# Substitutions in a minibinder against an Xre/MbcA/ParS-like antitoxin

The target was the antitoxin Xre/MbcA/ParS-like toxin-binding domain-containing protein from Pseudomonadota.

Target sequence: MYSDKSAGQVDRSRIGKMLITLFDHWKLSTIEQLSLLGLSKDNRAALSKYRNGQPLANDRDKLERAGILLGIHKSLRLLFPYNRDMTYAWMSQPNKAFDGQSPVELIDRQGMIGMYMVRAYLDVQRGR

Starting 65-residue minibinder: DELLLAIVLLEVYFVAMEEGELSKEEFKEGVKYLRKKFKKYGSKESEKELNEFEKEYKKYIKEKQ

The predicted pose of the binder on its target:
Amino acid sequence: MYSDKSAGQVDRSRIGKMLITLFDHWKLSTIEQLSLLGLSKDNRAALSKYRNGQPLANDRDKLERAGILLGIHKSLRLLFPYNRDMTYAWMSQPNKAFDGQSPVELIDRQGMIGMYMVRAYLDVQRGR
Amino acid sequence: DELLLAIVLLEVYFVAMEEGELSKEEFKEGVKYLRKKFKKYGSKESEKELNEFEKEYKKYIKEKQ
């Protein structure tokens, strides 16, 4: 039987891989990917390690970032169920609701606050 | 935080489904695991989200044939 610690590592490895997959679809630069994960711009190696299965760090900041980013994608897919390319492109599209910034730019500039603003916007769009 | 991790994992399963990277076996085991976690921590909102994911999976499988 696997220990609780081992099970958590498998789960967090999957989280890391899916985040990197999502960033690839959003066509984020390396610097943007690091920014969205709250990682130093000098820590490019961490992205490669997550792509290769390194578990996402078991701390609340990383888990909250992951949840919001993956949740943003889910919201976009539910809003645009027949246009996957639109959902990916939306993250880099200037948006009047964000004073002409794209969602990625907003998050890059405002960190977690930016992430919550994007989520709240999408919650309204879904009637939530 | 065990609940937070489970919530995030549910979102991961949704993305994995859309990427064609969630097998039928993984779906079954994942739903079973997540339902246990959400019931253990008493999160009704998370159970509702899991039910929604199951509905989306059924639609996804039909469309993929």

All structures and substitution effects described here were predicted computationally, and none was measured experimentally.

## F14→E and E19→S

Introducing F14→E and E19→S into the starting design was expected to reduce affinity greatly. In binder helix 1, F14 had rested against target K74 and R77, while E19 had hydrogen-bonded to target H25 and Y88. The variant could not be placed reliably on the target, so its contacts were unknown and neither substitution could be blamed individually. The starting design remained the current lead.

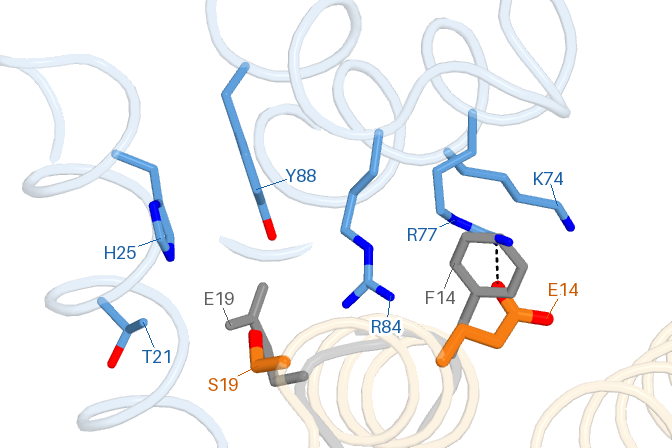
E19→S and F14→E, with old side chains in gray, new ones in orange, and target T21, H25, K74, R77, R84 and Y88 in blue. In every panel, a dashed line is a polar contact in that particular model; the text follows the consensus of the predictions, so the two can differ.

## E2→K and E26→F

E2→K with E26→F was expected to reduce affinity, and the pair was dropped. In binder helix 2, E26 had formed a salt bridge with target R14, against which phenylalanine could only pack. The new K2 in helix 1 just grazed target D4. Both substitutions made the binder less negative, which may have suited this arginine-rich surface poorly.

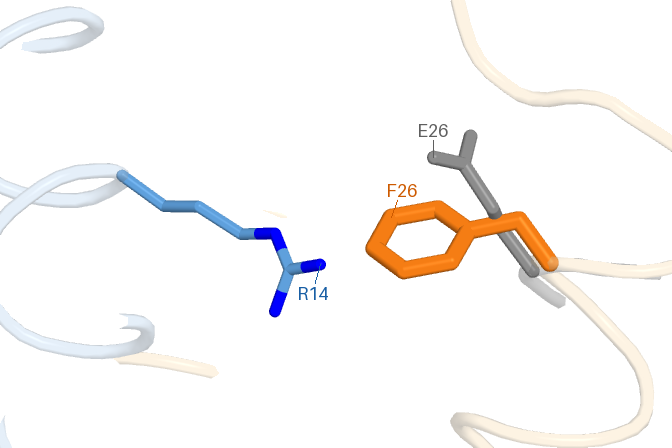
E26→F beside target R14.

## D1→N and L5→I

The design carrying D1→N and L5→I was expected to enhance affinity and became the current lead. At the binder's N terminus, asparagine exchanged a salt bridge with target R60 for hydrogen bonds to the backbone and side chain of target N58, plus contact with L63. In helix 1, isoleucine packed against target D11, R12 and L63, which leucine had only brushed. The closer fit plausibly outweighed losses that included the bridge from binder E26 to target R14.

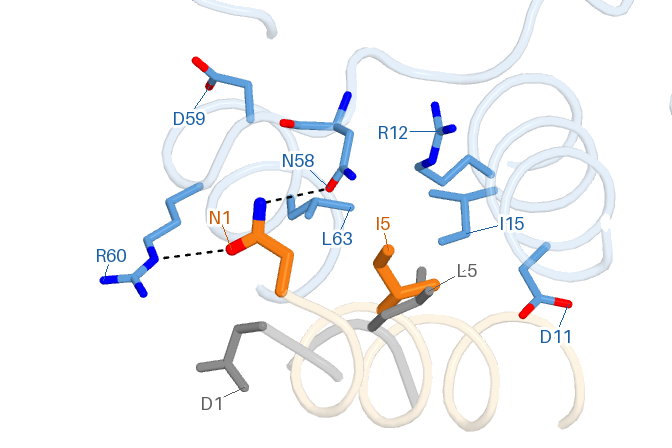
L5→I and D1→N with target D11, R12, N58, R60 and L63.

## I5→Y and E11→A

Reduced affinity was expected from I5→Y and E11→A, so neither was kept. Tyrosine hydrogen-bonded to the backbone of target R12 but gave up packing with D11 and L63. Alanine, midway along helix 1, lost the salt bridge to target K74. The binder also shifted, loosening the contacts of its N1 and L4, perhaps to accommodate the larger ring.

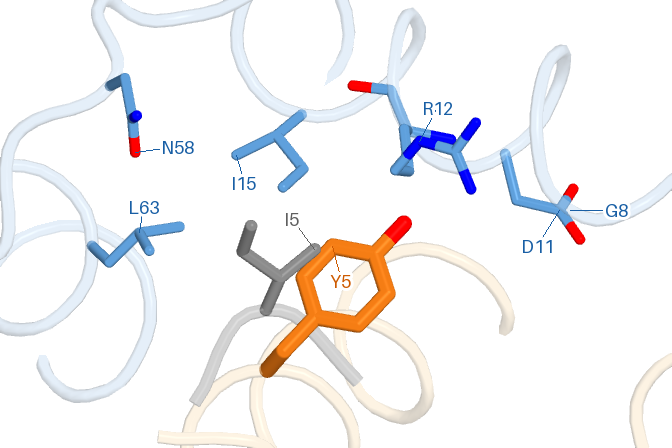
I5→Y among target D11, R12, I15, N58 and L63.

## L9→R and Y33→H

Together, L9→R and Y33→H were expected to reduce affinity sharply and were rejected. Arginine in helix 1 gained a salt bridge with target D11 but lost leucine's packing against target R14. In helix 2, the shorter histidine did not maintain tyrosine's hydrogen bond to target D11. The new charge pair apparently could not replace these contacts.

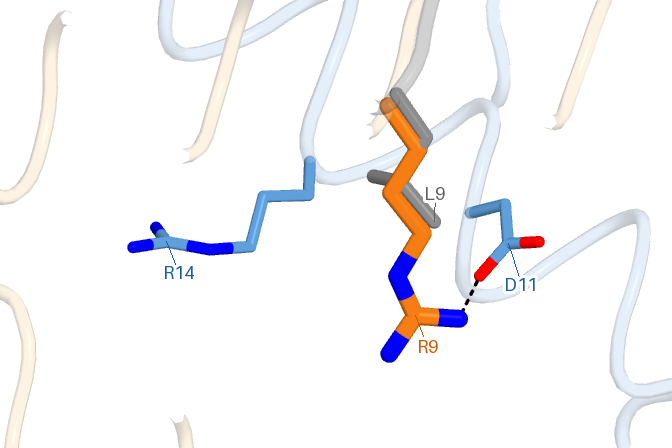
L9→R near target D11 and R14.

## E11→L and E19→S

E11→L combined with E19→S was expected to leave affinity essentially unchanged, and the current lead stood. Leucine traded the salt bridge to target K74 for broader packing over G67, L70 and G71. Serine lost glutamate's hydrogen bonds to target H25, H73 and Y88 and its bridge to R84. Nonpolar coverage of the target glycines may have offset that loss, although neither substitution was tested alone.

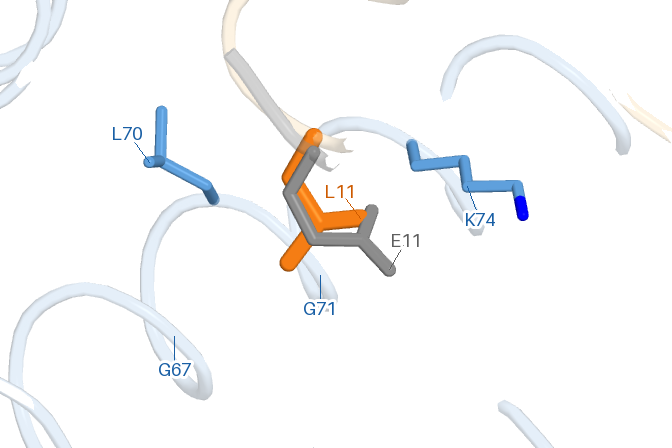
E11→L with target G67, L70, G71 and K74.

## E11→Q and F14→Y

Enhanced affinity was expected from E11→Q and F14→Y, and both were carried forward. Glutamine still lay against target L70 but no longer formed a salt bridge with K74. Tyrosine packed against target K74 as phenylalanine had. No new contact explained the gain, but a charge at binder position 11 appeared dispensable.

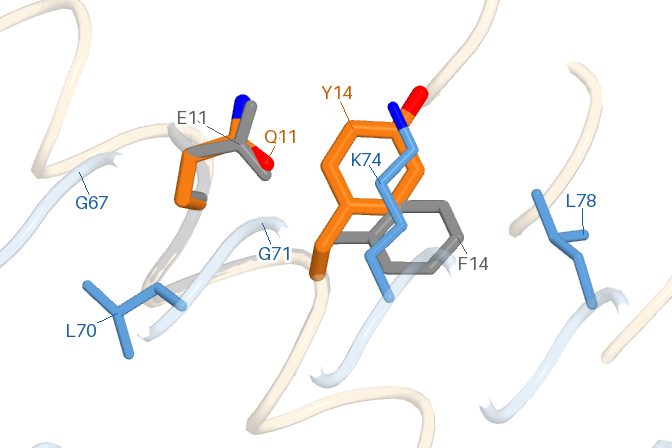
E11→Q and F14→Y with target G67, L70, G71, K74 and L78.

## E19→A and Y60→R

E19→A and Y60→R were expected to reduce affinity markedly and were discarded. Alanine removed the polar network linking the end of helix 1 to target H25, H73, R84 and Y88. Binder position 60, in helix 3, had no persistent target contact with either side chain. The lost network was therefore the likelier cause, although an effect of the arginine on the binder's fold or charge remained possible.

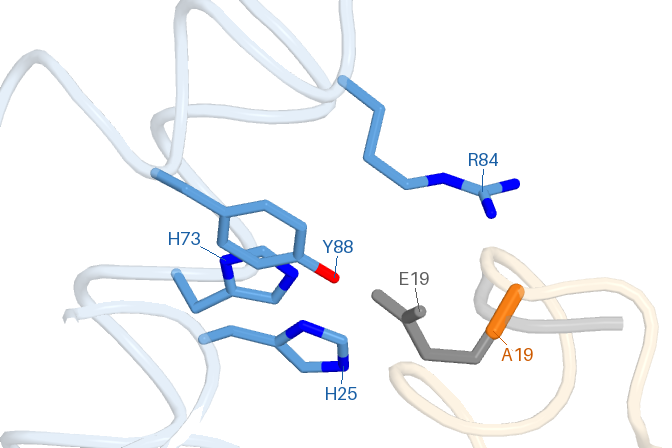
E19→A facing target H25, H73, R84 and Y88.

## V8→T, Y14→L, A16→V and E19→M

A design combining V8→T, Y14→L, A16→V and E19→M in helix 1 was expected to reduce affinity and was set aside. The more polar threonine kept contact with target I15 but not A66 or G67. Leucine scarcely reached target K74, and valine, like alanine, only skimmed target M18. Methionine replaced glutamate's polar network with packing against target T21. Any of these losses could have contributed.

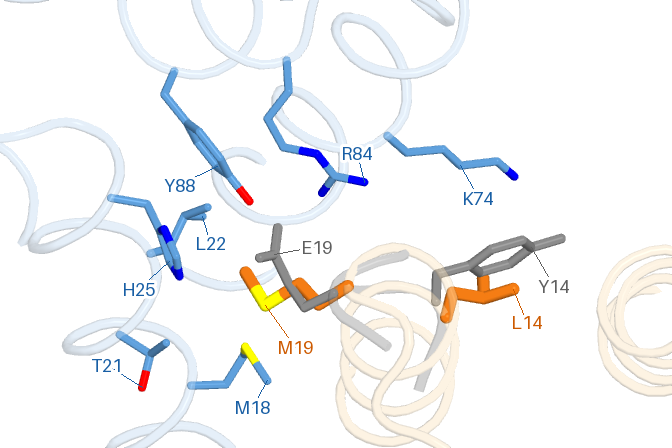
E19→M and Y14→L with target T21, H25, K74, R84 and Y88.

## N1→Q, L4→W, E19→Q and Y33→M

A large reduction in affinity was expected for N1→Q, L4→W, E19→Q and Y33→M, and none was retained. The replaced residues had engaged target N58, R60 and L63 at one end of the site, D11 along its side, and the region around Y88 at the other end. No dependable binding arrangement emerged for the variant, so new contacts could not explain the result.

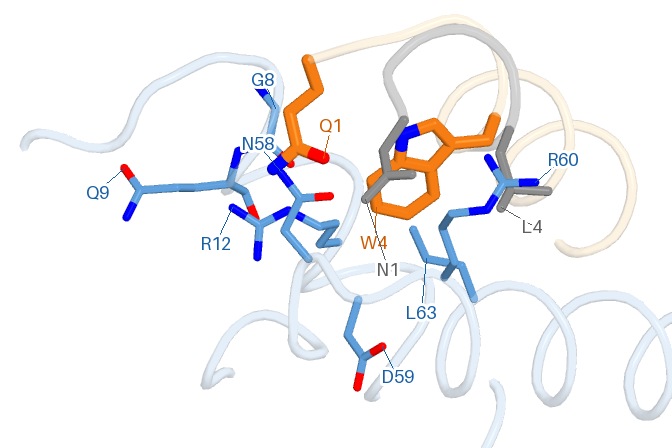
L4→W and N1→Q, superimposed on the current lead's pose, near target R12, N58, R60 and L63.

## V12→I and V15→A

V12→I with V15→A was expected to reduce affinity strongly, leaving the current lead in place. In helix 1, isoleucine preserved contact with target I15 and M18 and added L70. Alanine, however, surrendered nearly all of valine's packing against target M18, L70 and H73, and the nearby binder residues E18 and E19 lost hydrogen bonds. An underfilled position 15 was a plausible cause.

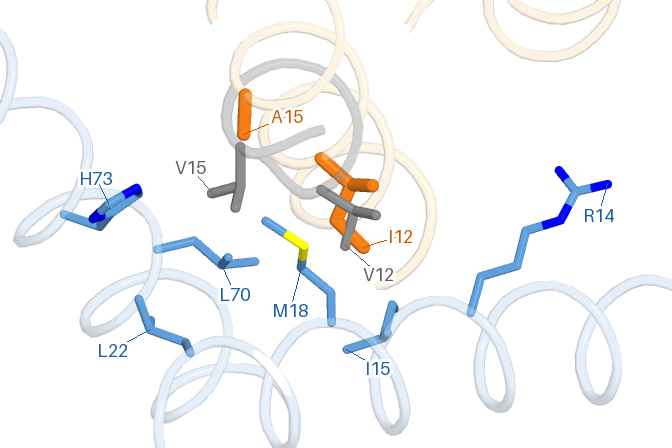
V12→I and V15→A against target I15, M18, L70 and H73.

## A6→N, Y14→E, E19→A and Y33→S

The set A6→N, Y14→E, E19→A and Y33→S was expected to reduce affinity greatly and was not adopted. Asparagine made only glancing contact with target D11, while the new glutamate paired with target K74. Binder positions 19 and 33 both disengaged from the target. Their shortened side chains probably cost more than the added salt bridge supplied.

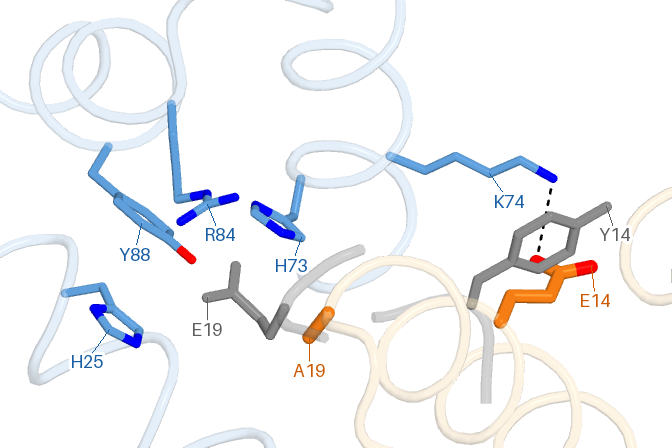
E19→A and Y14→E with target H25, H73, K74, R84 and Y88.

## L4→G and V12→Y

Affinity was expected to fall steeply with L4→G and V12→Y, which were rejected. Glycine abolished packing against target R60 and L63, and binder N1 also lost contacts. Tyrosine reached target R14 as well as I15 and M18, but binder L9 lost its own contact with that arginine. Glycine's flexibility may additionally have frayed the start of helix 1.

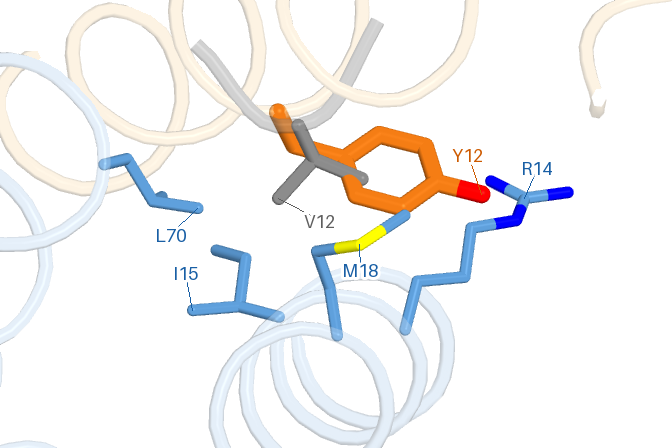
V12→Y among target R14, I15, M18 and L70.

## L4→F and Y13→W

L4→F and Y13→W were expected to reduce affinity by a wide margin and were not kept. Phenylalanine stayed on target L63 but contacted E64 in place of R60. Tryptophan lost tyrosine's hydrogen bond to target R14. Binder V15 also separated from target L70 and H73, suggesting that the bulkier rings disturbed the seating of helix 1.

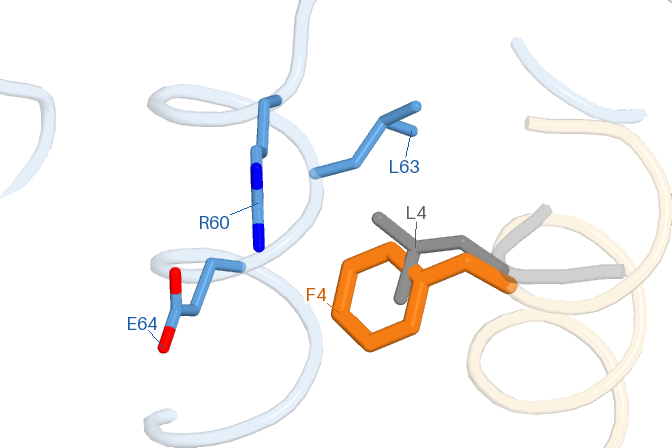
L4→F beside target R60, L63 and E64.

## Y33→I and E49→Q

The design with Y33→I and E49→Q was expected to reduce affinity and was dropped. Lacking a hydroxyl, isoleucine lost the hydrogen bond to target D11, along with most of the packing there. Binder K37 formed a salt bridge with that aspartate, apparently without compensating fully. Glutamine in helix 3 removed only a marginal contact with target K74, making position 33 the likelier source of the loss.

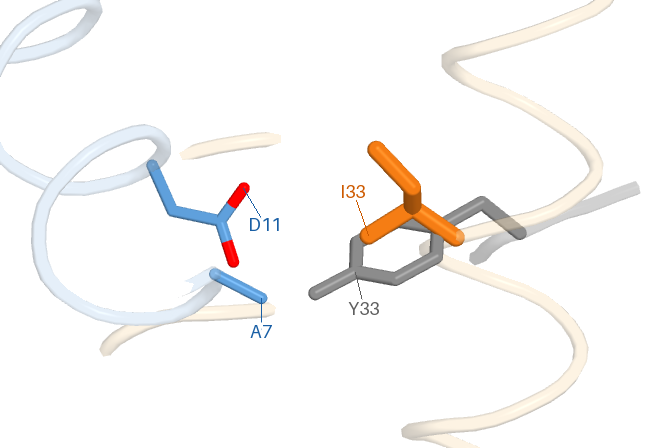
Y33→I near target A7 and D11.

## L4→V and E49→D

No appreciable change in affinity was expected from L4→V and E49→D, so the current lead was retained. Valine kept contact with target L63 but not R60, and aspartate lost the faint contact with target K74. A smaller aliphatic side chain thus seemed adequate at binder position 4.

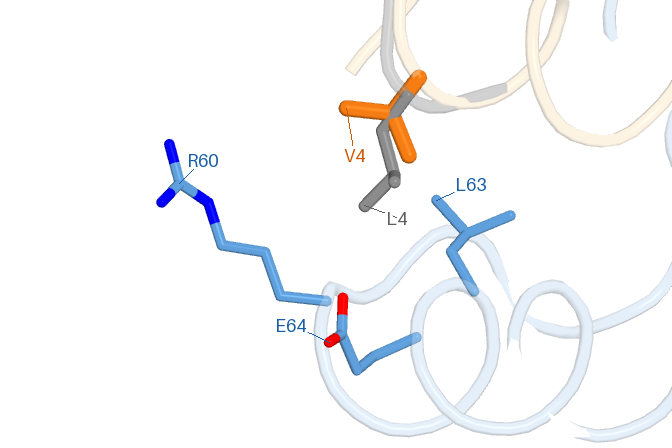
L4→V with target R60, L63 and E64.

## A6→L, Y14→E, V15→E and A16→E

Jointly, A6→L, Y14→E, V15→E and A16→E were expected to enhance affinity, and this design became the current lead. Binder E14, E15 and E16 formed salt bridges with target K74, R77 and R14, respectively, and the latter two glutamates also packed against target M18. Leucine only brushed target D11. Elsewhere, binder Q11 gained a hydrogen bond to the backbone of target G67, while binder Y13, E18 and E19 lost hydrogen bonds.

Charge complementarity probably drove the gain, although no substitution was isolated. Y14→E had formed the same bridge in an earlier, rejected design, so that contact alone did not guarantee improvement.

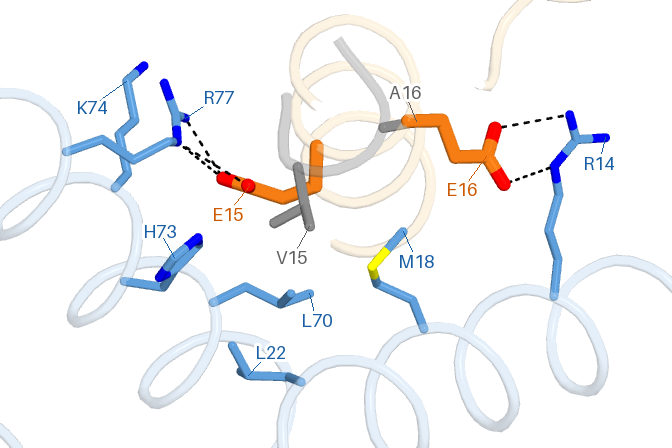
V15→E and A16→E with target R14, M18, L70, H73, K74 and R77.

## E15→I and E26→Q

E15→I and E26→Q were expected to reduce affinity and were not carried forward. Isoleucine packed against target M18, L70 and H73 but forfeited the salt bridge to R77. Glutamine lost the bridge to target R14, which binder E26 had regained in the current lead. Extra nonpolar contact apparently did not repay the loss of these charge pairs.

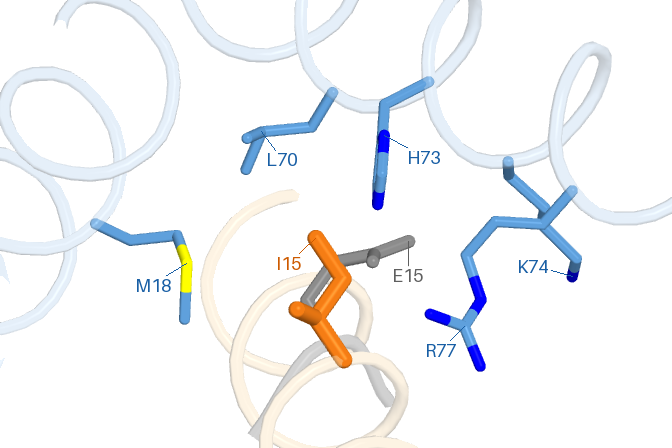
E15→I facing target M18, L70, H73, K74 and R77.

## Final design and interface preferences

The best design carried D1→N, L5→I, A6→L, E11→Q, F14→E (by way of tyrosine), V15→E and A16→E. Together, these were expected to enhance affinity greatly over the starting design, and the interface was predicted with confidence.

Final sequence: NELLILIVLLQVYEEEMEEGELSKEEFKEGVKYLRKKFKKYGSKESEKELNEFEKEYKKYIKEKQ

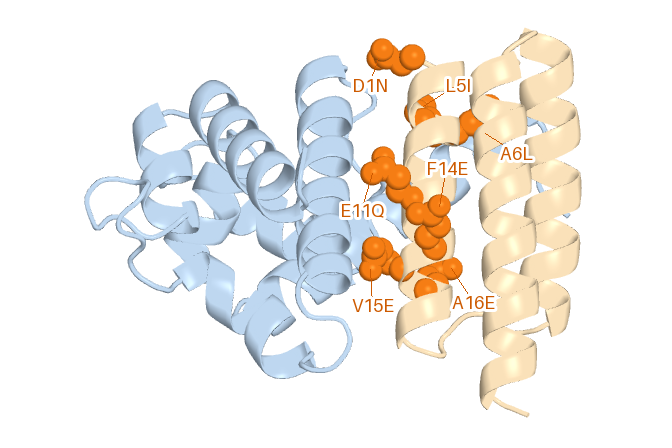
The final complex, with the target in pale blue, the binder in pale orange and side chains differing from the start as orange spheres.

The predictions favored an interface carried by helix 1, with aliphatic side chains along its center. Binder L4 and I5 covered target L63, V8 and V12 met the patch of target I15, M18, A66 and G67, and binder L9 lay against target D11 and R14. Around this core, they favored glutamates at binder positions 14, 15, 16, 18, 19 and 26, facing target R14, K74, R77 and R84. Neutral hydrogen-bonding side chains suited binder positions 1, 11 and 33, where asparagine, glutamine and tyrosine engaged target N58, G67 and D11, respectively.

Because substitutions always came in groups, preferences at single positions remained inferences. The predictions disfavored designs with glycine or aromatic residues at binder position 4, tyrosine at 5 or 12, arginine at 9, alanine at 15, or any tested replacement of Y33. They also disfavored losing binder E19, which was tolerated only when serine there was accompanied by leucine at position 11.